# Reshaping a minibinder against a winged helix-turn-helix regulator

Our target comes from a winged helix-turn-helix transcriptional regulator of Cyanophyceae: MSQADELTRCIAALADLFEVAQQSLGEAANLSKQECRVINVVGQSQSLIMREISERSGLSITNTTGIVEKLVKKGYLRRERSDEDRRIVRICLTPEGEKIYAMEVENYRKVSQAIMNALDEQEQQQMLRMMKKATRHLVEEKIRPQRSHL

Our starting design is a minibinder of 63 residues: MSLEKELIVGIILSKGDPETNKKFQEYFAEYLEYKEEGNEKAIAKLKKKARKEEKKFMRRQLQ

In silico complex, binder last:
Amino acid sequence: MSQADELTRCIAALADLFEVAQQSLGEAANLSKQECRVINVVGQSQSLIMREISERSGLSITNTTGIVEKLVKKGYLRRERSDEDRRIVRICLTPEGEKIYAMEVENYRKVSQAIMNALDEQEQQQMLRMMKKATRHLVEEKIRPQRSHL
Amino acid sequence: MSLEKELIVGIILSKGDPETNKKFQEYFAEYLEYKEEGNEKAIAKLKKKARKEEKKFMRRQLQ
Repeated sequence: MSQADELTRCIAALADLFEVAQQSLGEAANLSKQECRVINVVGQSQSLIMREISERSGLSITNTTGIVEKLVKKGYLRRERSDEDRRIVRICLTPEGEKIYAMEVENYRKVSQAIMNALDEQEQQQMLRMMKKATRHLVEEKIRPQRSHL
Repeated sequence: MSLEKELIVGIILSKGDPETNKKFQEYFAEYLEYKEEGNEKAIAKLKKKARKEEKKFMRRQLQ
């Protein structure tokens, strides 16, 4: 088995723990996976317009509109019109939506902390360094930007 | 999702709640025993019990 195959197995196993934590929260709150995804996307920002939610969630605009409408009815999201341009509607978390988002963040932190607790202090520092390096090169710096003009 | 992963996460998430954490650790020990025996009926019953406890714990956290 190659080192890449071993890495894939390790990452997949750890990623499953985050997914299980997300599913547990969604079931407790009676929220679908897509509803939780939208709350997460909106929670990462102060407010978003519908197109931004669609883009960041990976959902179609039609699906996103329907999910946002359900979450507004459930009391997790609210609509806010701009005083300067009433055609602009921004979607925000309500206090109830903020509780869901905060719990998602805390549950992910607990899973991450459990992963770190399996390592000694030196190993924790090295793992963070290596993961930050890989993330910087592949995700944040867009080391492969060849299709940005498309 | 497998019961094993659900129990691991239950143990992780409940670390600040000793009573709940103990329940998930006990469920995990039961799971390992039933798995070794091949007792799929007991695993299915345990899964229902564990999910009920997960839901109860998580709803308390949302309060």

Let's begin with the site, which is built from helices. The binder's first helix lies against target residues L17, V20 and A21 and reaches K110, V111 and A114. Its third helix meets the target's L25, A28, I100 and M103. Nobody has measured binding here; every structure and effect we discuss comes from a prediction model.

We make each mutant from the best design so far, the baseline, and compare the two.

## Mutant 1

After I12V, L13R and L62Q, the binder is predicted to bind far more loosely. In the baseline, I12 and L13 of the first helix cover the target around K110, while L62 of the third rests on target L25, I100 and M103. The mutant cannot be placed reliably. Trimming one hydrophobic side chain and making two polar plausibly costs too much, but we cannot divide the blame.

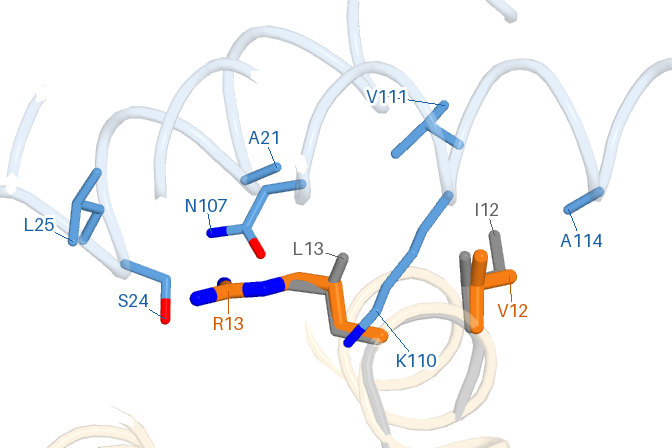
I12V and L13R, overlaid on the earlier pose near target A21, N107, K110 and V111, with old side chains gray, new ones orange and target residues blue. Only one of the repeated predictions is pictured each time, with dashes for its possible hydrogen bonds; the text counts only contacts that most of the models share.

## Mutant 2

Now take M1L, K5Y, L13A and M58I, modelled against the target: a large loss in affinity. Tyrosine cannot keep the lysine's salt bridge to target D16, and isoleucine no longer reaches target M103. Alanine preserves a backbone hydrogen bond to target K110 but gives up the leucine's packing. Any of these may contribute.

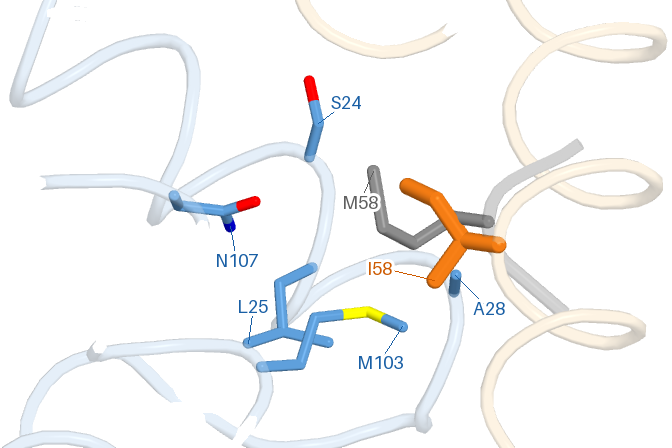
M58I beside target S24, L25, A28 and M103.

## Mutant 3

With E6F, I12F, R59Y and Q61L, predicted affinity decreases sharply. No dependable pose emerges, so we can only infer why. Phenylalanine may be too bulky where the binder's I12 fits against target K110, V111 and A114, but three other mutations accompany it.

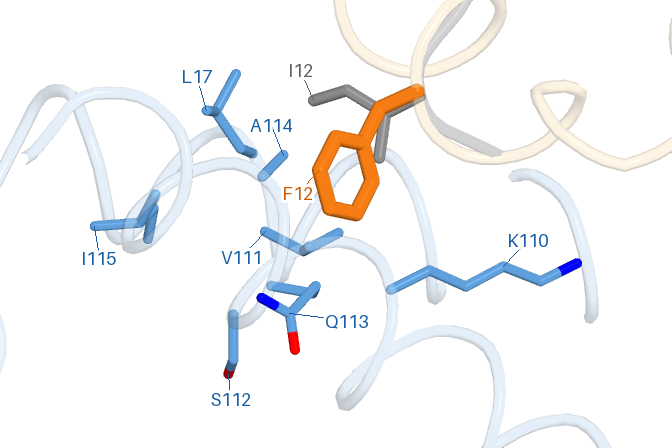
I12F, overlaid on the earlier pose, near target K110, V111 and A114.

## Mutant 4

After R59Y alone, the binder is expected to bind more loosely. The arginine, in the third helix, leans on target A28 and hydrogen-bonds to its backbone. Tyrosine finds no lasting contact, and a new salt bridge from binder R51 to target E27 does not compensate. A flexible side chain may reach A28 more easily than a ring.

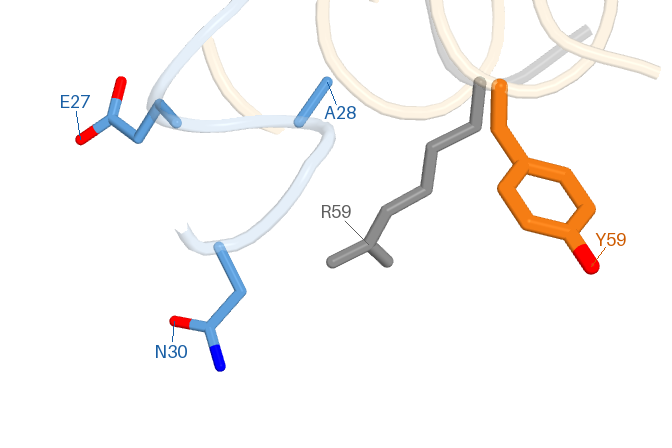
R59Y near target E27, A28 and N30.

## Mutant 5

E6D, V9A, Q61M and L62Y together give a large computed loss in affinity. We again have no trustworthy pose. Alanine may leave a gap where binder V9 meets target L17, V20 and A21, and tyrosine may crowd the space that binder L62 fills.

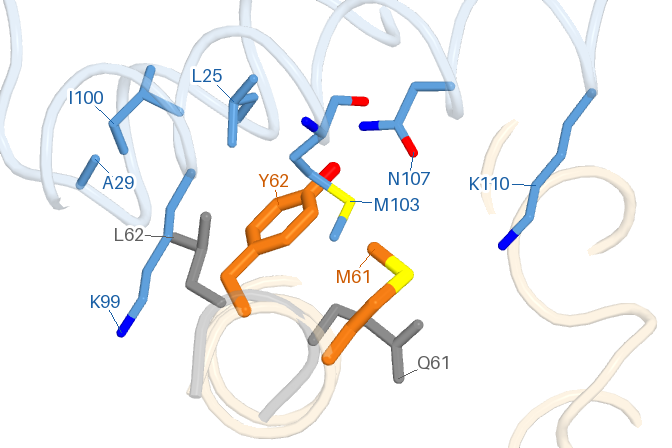
L62Y and Q61M, overlaid on the earlier pose, near target L25, I100 and M103.

## Mutant 6

With M1E, K15E and L62M, predicted affinity is roughly maintained, and we keep the baseline. Both new glutamates sit in loops, without settled contact. Methionine 62 trades target L25 and I100 for A28 and A29 while keeping M103, and binder M58 loses some packing. A flexible hydrophobic side chain seems an adequate substitute at 62.

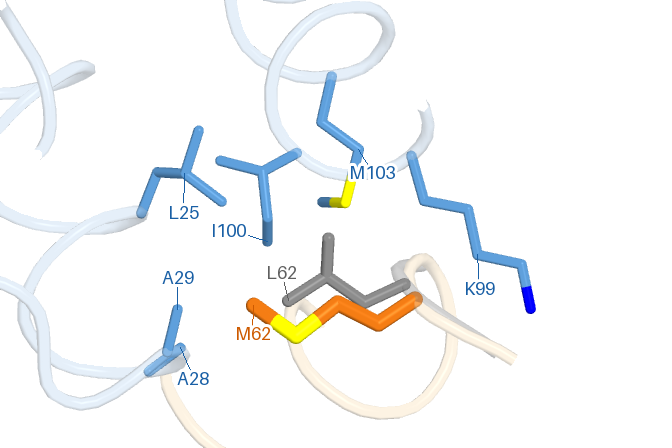
L62M among target L25, A28, A29, I100 and M103.

## Mutant 7

After K5L, E6N, L13S and M58L, the binder is predicted to hold on much more weakly. The salt bridge to target D16 goes, and binder residue 58 slips off target L25. Notice that serine 13, like alanine earlier, keeps only the backbone hydrogen bond to target K110. That suggests the leucine's packing matters, although neither mutant isolates it.

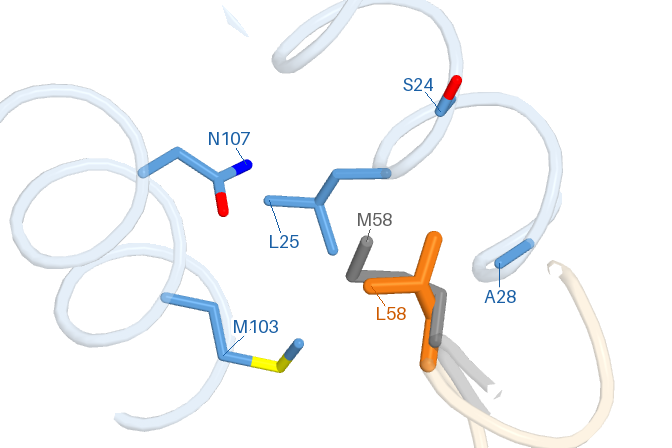
M58L beside target S24, L25, A28 and M103.

## Mutant 8

Next, V9L by itself: a large loss in modelled affinity. Valine, in the first helix, nestles against target L17, V20 and A21. Leucine keeps the last two but loses L17, and binder L13 moves off target A21. Both side chains are hydrophobic, so the likely issue is shape: valine branches next to the backbone, leucine one carbon further out.

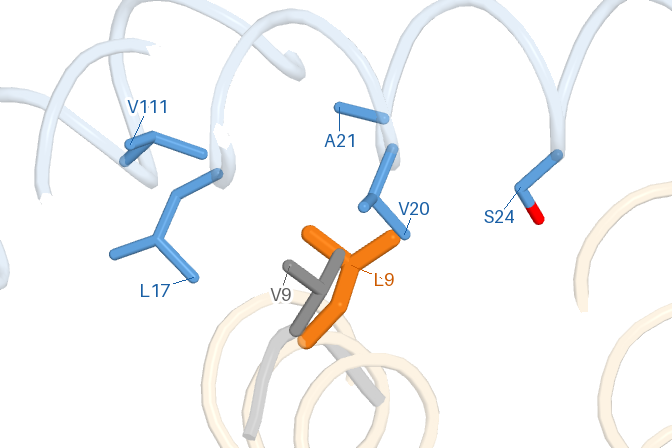
V9L against target L17, V20 and A21.

## Mutant 9

With V9A, Q25K, M58F and Q61F, expected affinity falls steeply. Binder residue 25, in the second helix, has no regular target contact in the baseline. The other mutations shrink the valine and put two rings where the binder meets target M103. Either change could spoil the fit, but the pose is too uncertain to tell.

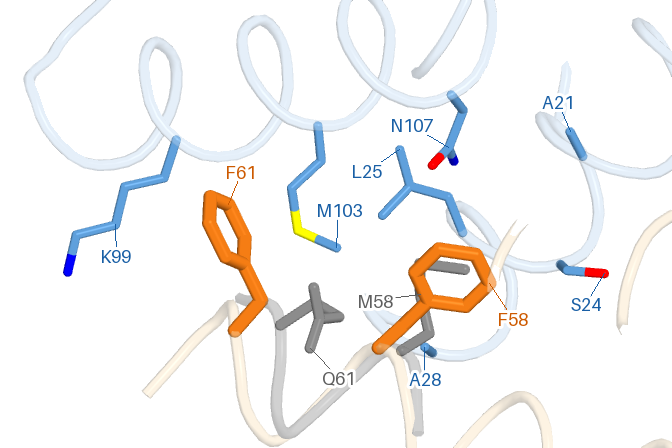
M58F and Q61F with target L25, A28 and M103.

## Mutant 10

After K5A, K55V and M58Q, the binder is predicted to bind tighter, and all three enter the baseline. Glutamine 58 still lies against target L25 and M103, as methionine does, but its amide adds hydrogen bonds to target S24, N107 and the backbone of A21. It plausibly satisfies polar groups within an otherwise greasy patch.

Meanwhile, valine 55 touches target E27 as well as A28. Alanine 5 gives up the salt bridge to target D16, while binder E6 and I8 settle onto target V20 and L17. The glutamine is an attractive explanation, but the credit belongs to the set.

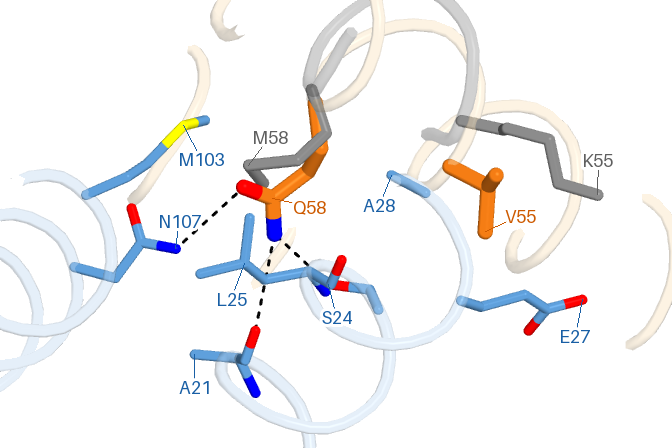
M58Q and K55V with target A21, S24, E27, A28 and N107.

## Mutant 11

I8T, modelled against the target, gives a gain in affinity, and we carry it forward. Isoleucine and threonine both touch target L17 from the first helix. Threonine keeps the branched shape while being smaller and more polar, but the contacts do not explain the gain.

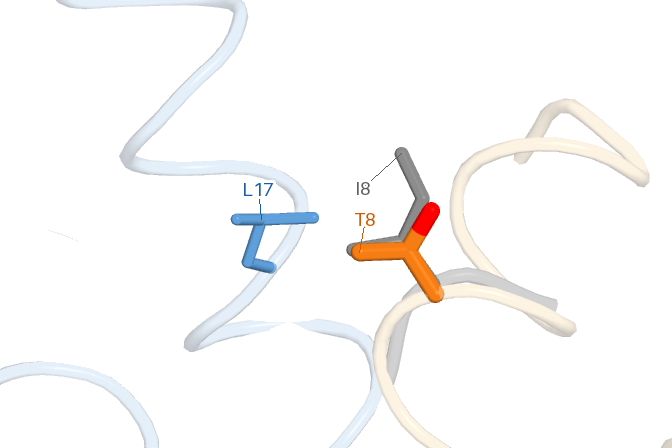
I8T next to target L17.

## Mutant 12

With E6L, L13M and L62V, computed affinity decreases greatly. In this baseline, binder L62 spans target L25, A28, A29, I100 and M103. The shorter valine keeps only M103, adding a backbone hydrogen bond to target K99. Methionine 13 loses target A21, and leucine 6 only grazes target V20. Thinner packing along both helices is the likely cost.

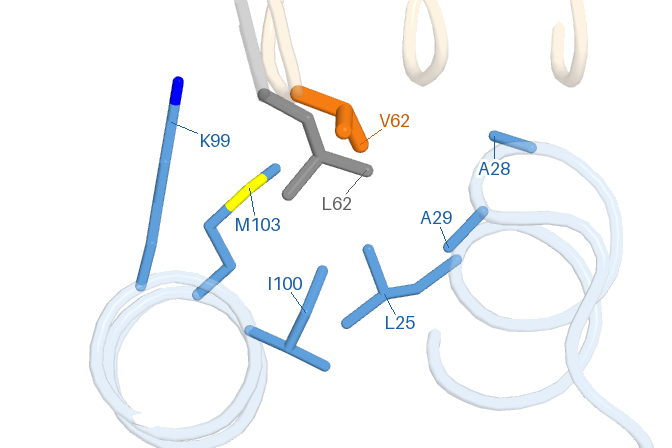
L62V among target L25, K99, I100 and M103.

## Mutant 13

After V9K, the binder is expected to bind far more loosely. The model cannot settle on a pose. Valine's target neighbours, L17, V20 and A21, are all nonpolar, so a long, charged lysine probably finds neither a fit nor a partner for its charge.

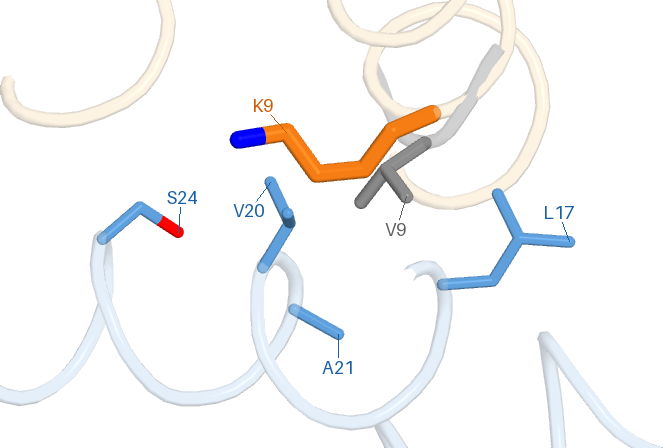
V9K with target L17, V20, A21 and S24.

## Mutant 14

Consider T8V, V9F and R59E: a predicted loss in affinity. Valine 8 still touches target L17. Phenylalanine 9 reaches target V111 but, like leucine before it, loses L17, and binder L13 comes away from target A21 and N107. Glutamate 59 stays on target A28 without the arginine's hydrogen bonds. The ring may disturb the first helix's fit, though it is not tested alone.

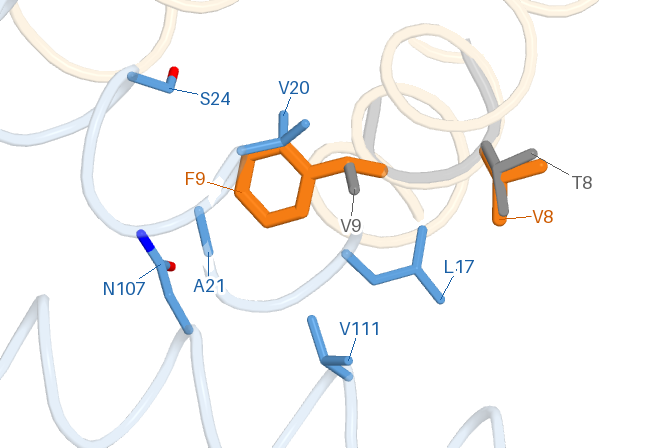
V9F and T8V near target L17, V20, A21 and V111.

## Mutant 15

The M1P mutant's predicted affinity is about the same, so the baseline stands. Methionine, at the binder's tip, lies across target D16, E19 and V20; proline touches only V20. Binder L13 also loses target A21. Those contacts appear to be dispensable.

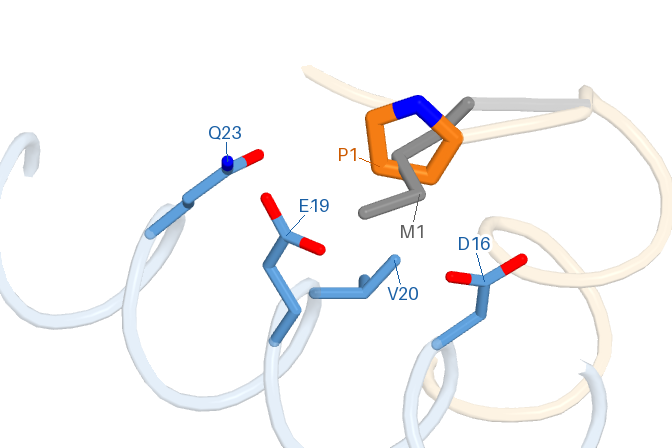
M1P near target D16, E19 and V20.

## Mutant 16

After M1P, L3A, E54N and R59K, the binder is predicted to bind tighter, giving us a new baseline. Proline alone makes little difference, and binder residue 3 has no stable target contact in either form. Asparagine 54 sits against target S24, which the glutamate only brushes, and binder R51 joins it there. Lysine 59 keeps touching target A28, though the hydrogen bonds to the target backbone disappear. A closer fit around S24 may help, but we cannot single it out.

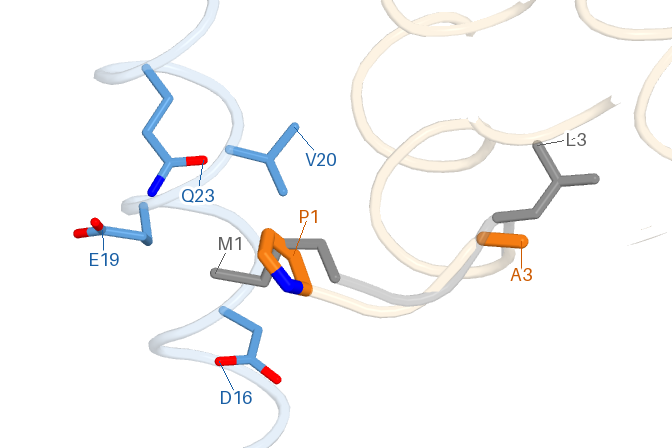
M1P and L3A with target D16, E19, V20 and Q23.

## Mutant 17

A5F, E6I, K59Q and Q61F bring a large loss in computed affinity. Phenylalanine 5 gains packing against the target's A13, D16 and L17, and binder residues 59 and 61 keep their partners. But isoleucine 6 hardly reaches target V20, and binder R51 loses its hydrogen bond to target Q23 and its packing on S24 and E27. Added bulk in one place may unseat the binder in another.

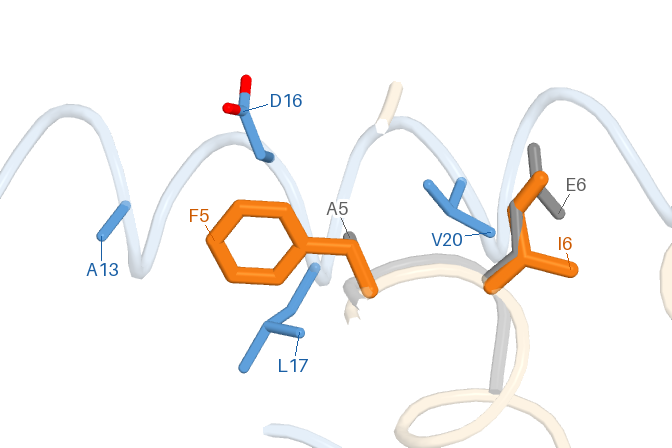
A5F and E6I beside target A13, D16, L17 and V20.

## Mutant 18

The L62E mutant's predicted affinity decreases sharply. Leucine covers target L25, A28, A29, I100 and M103, whereas glutamate retains only M103. The effect spreads: binder N54 loses its packing on target S24, binder Q58 its hydrogen bond there, and binder E6 its contact with target V20. We can infer that this hydrophobic patch resists a charge and helps seat the whole binder.

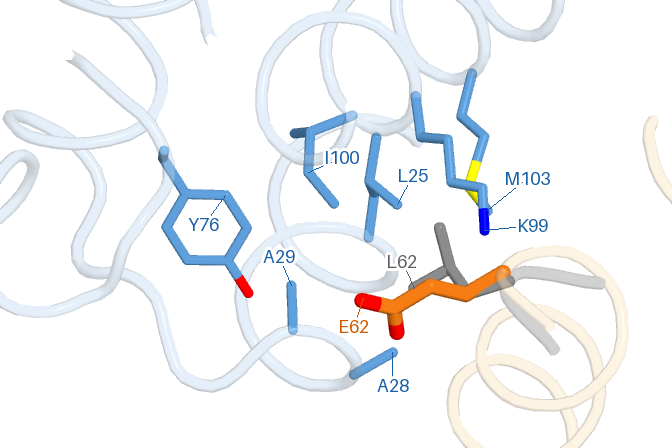
L62E among target L25, A28, A29, I100 and M103.

## The final design and what the target wants

Mutant 16 is our best design overall, with predicted binding far better than at the start. It carries M1P, L3A, K5A, I8T, E54N, K55V, M58Q and R59K, and its interface is modelled with confidence.

Here is its sequence: PSAEAELTVGIILSKGDPETNKKFQEYFAEYLEYKEEGNEKAIAKLKKKARKENVKFQKRQLQ

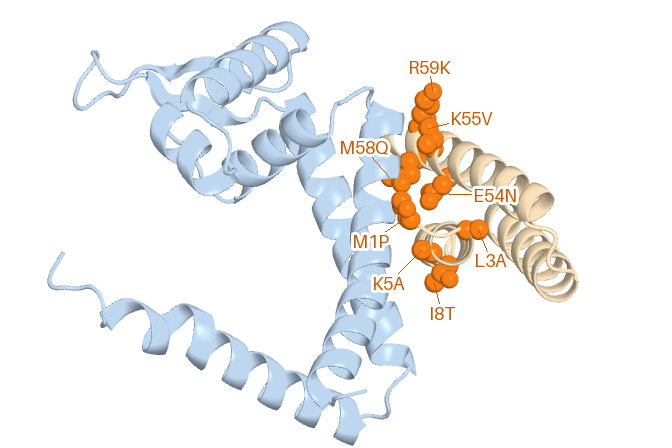
The final complex, with the target pale blue, the binder pale orange and side chains that differ from the start as orange spheres.

So what should we take away? On the binder's first helix, the predictions favor a compact valine at 9 against target L17, V20 and A21, with threonine preferred to isoleucine at 8. They also favor keeping the binder's hydrophobic I12 and L13 around target K110, although that evidence comes from combined mutations.

On the third helix, they favor leucine at 62 on the patch around target L25, I100 and M103, with methionine apparently tolerated. As parts of improved sets, they favor glutamine at 58, hydrogen-bonding to target S24 and N107, asparagine at 54 beside S24, and valine at 55 over target E27 and A28. Lysine or arginine at 59 reaches A28, while binder R51 pairs with target E27 and binder Q61 rests on target M103.

Finally, the predictions argue against lysine or even leucine at 9, glutamate at 62 and tyrosine at 59. Extra hydrophobic bulk is no shortcut, since every mutant that adds an aromatic ring fares worse. The favored binder has nonpolar side chains of just the fitting shape, with polar partners where the target offers hydrogen bonds.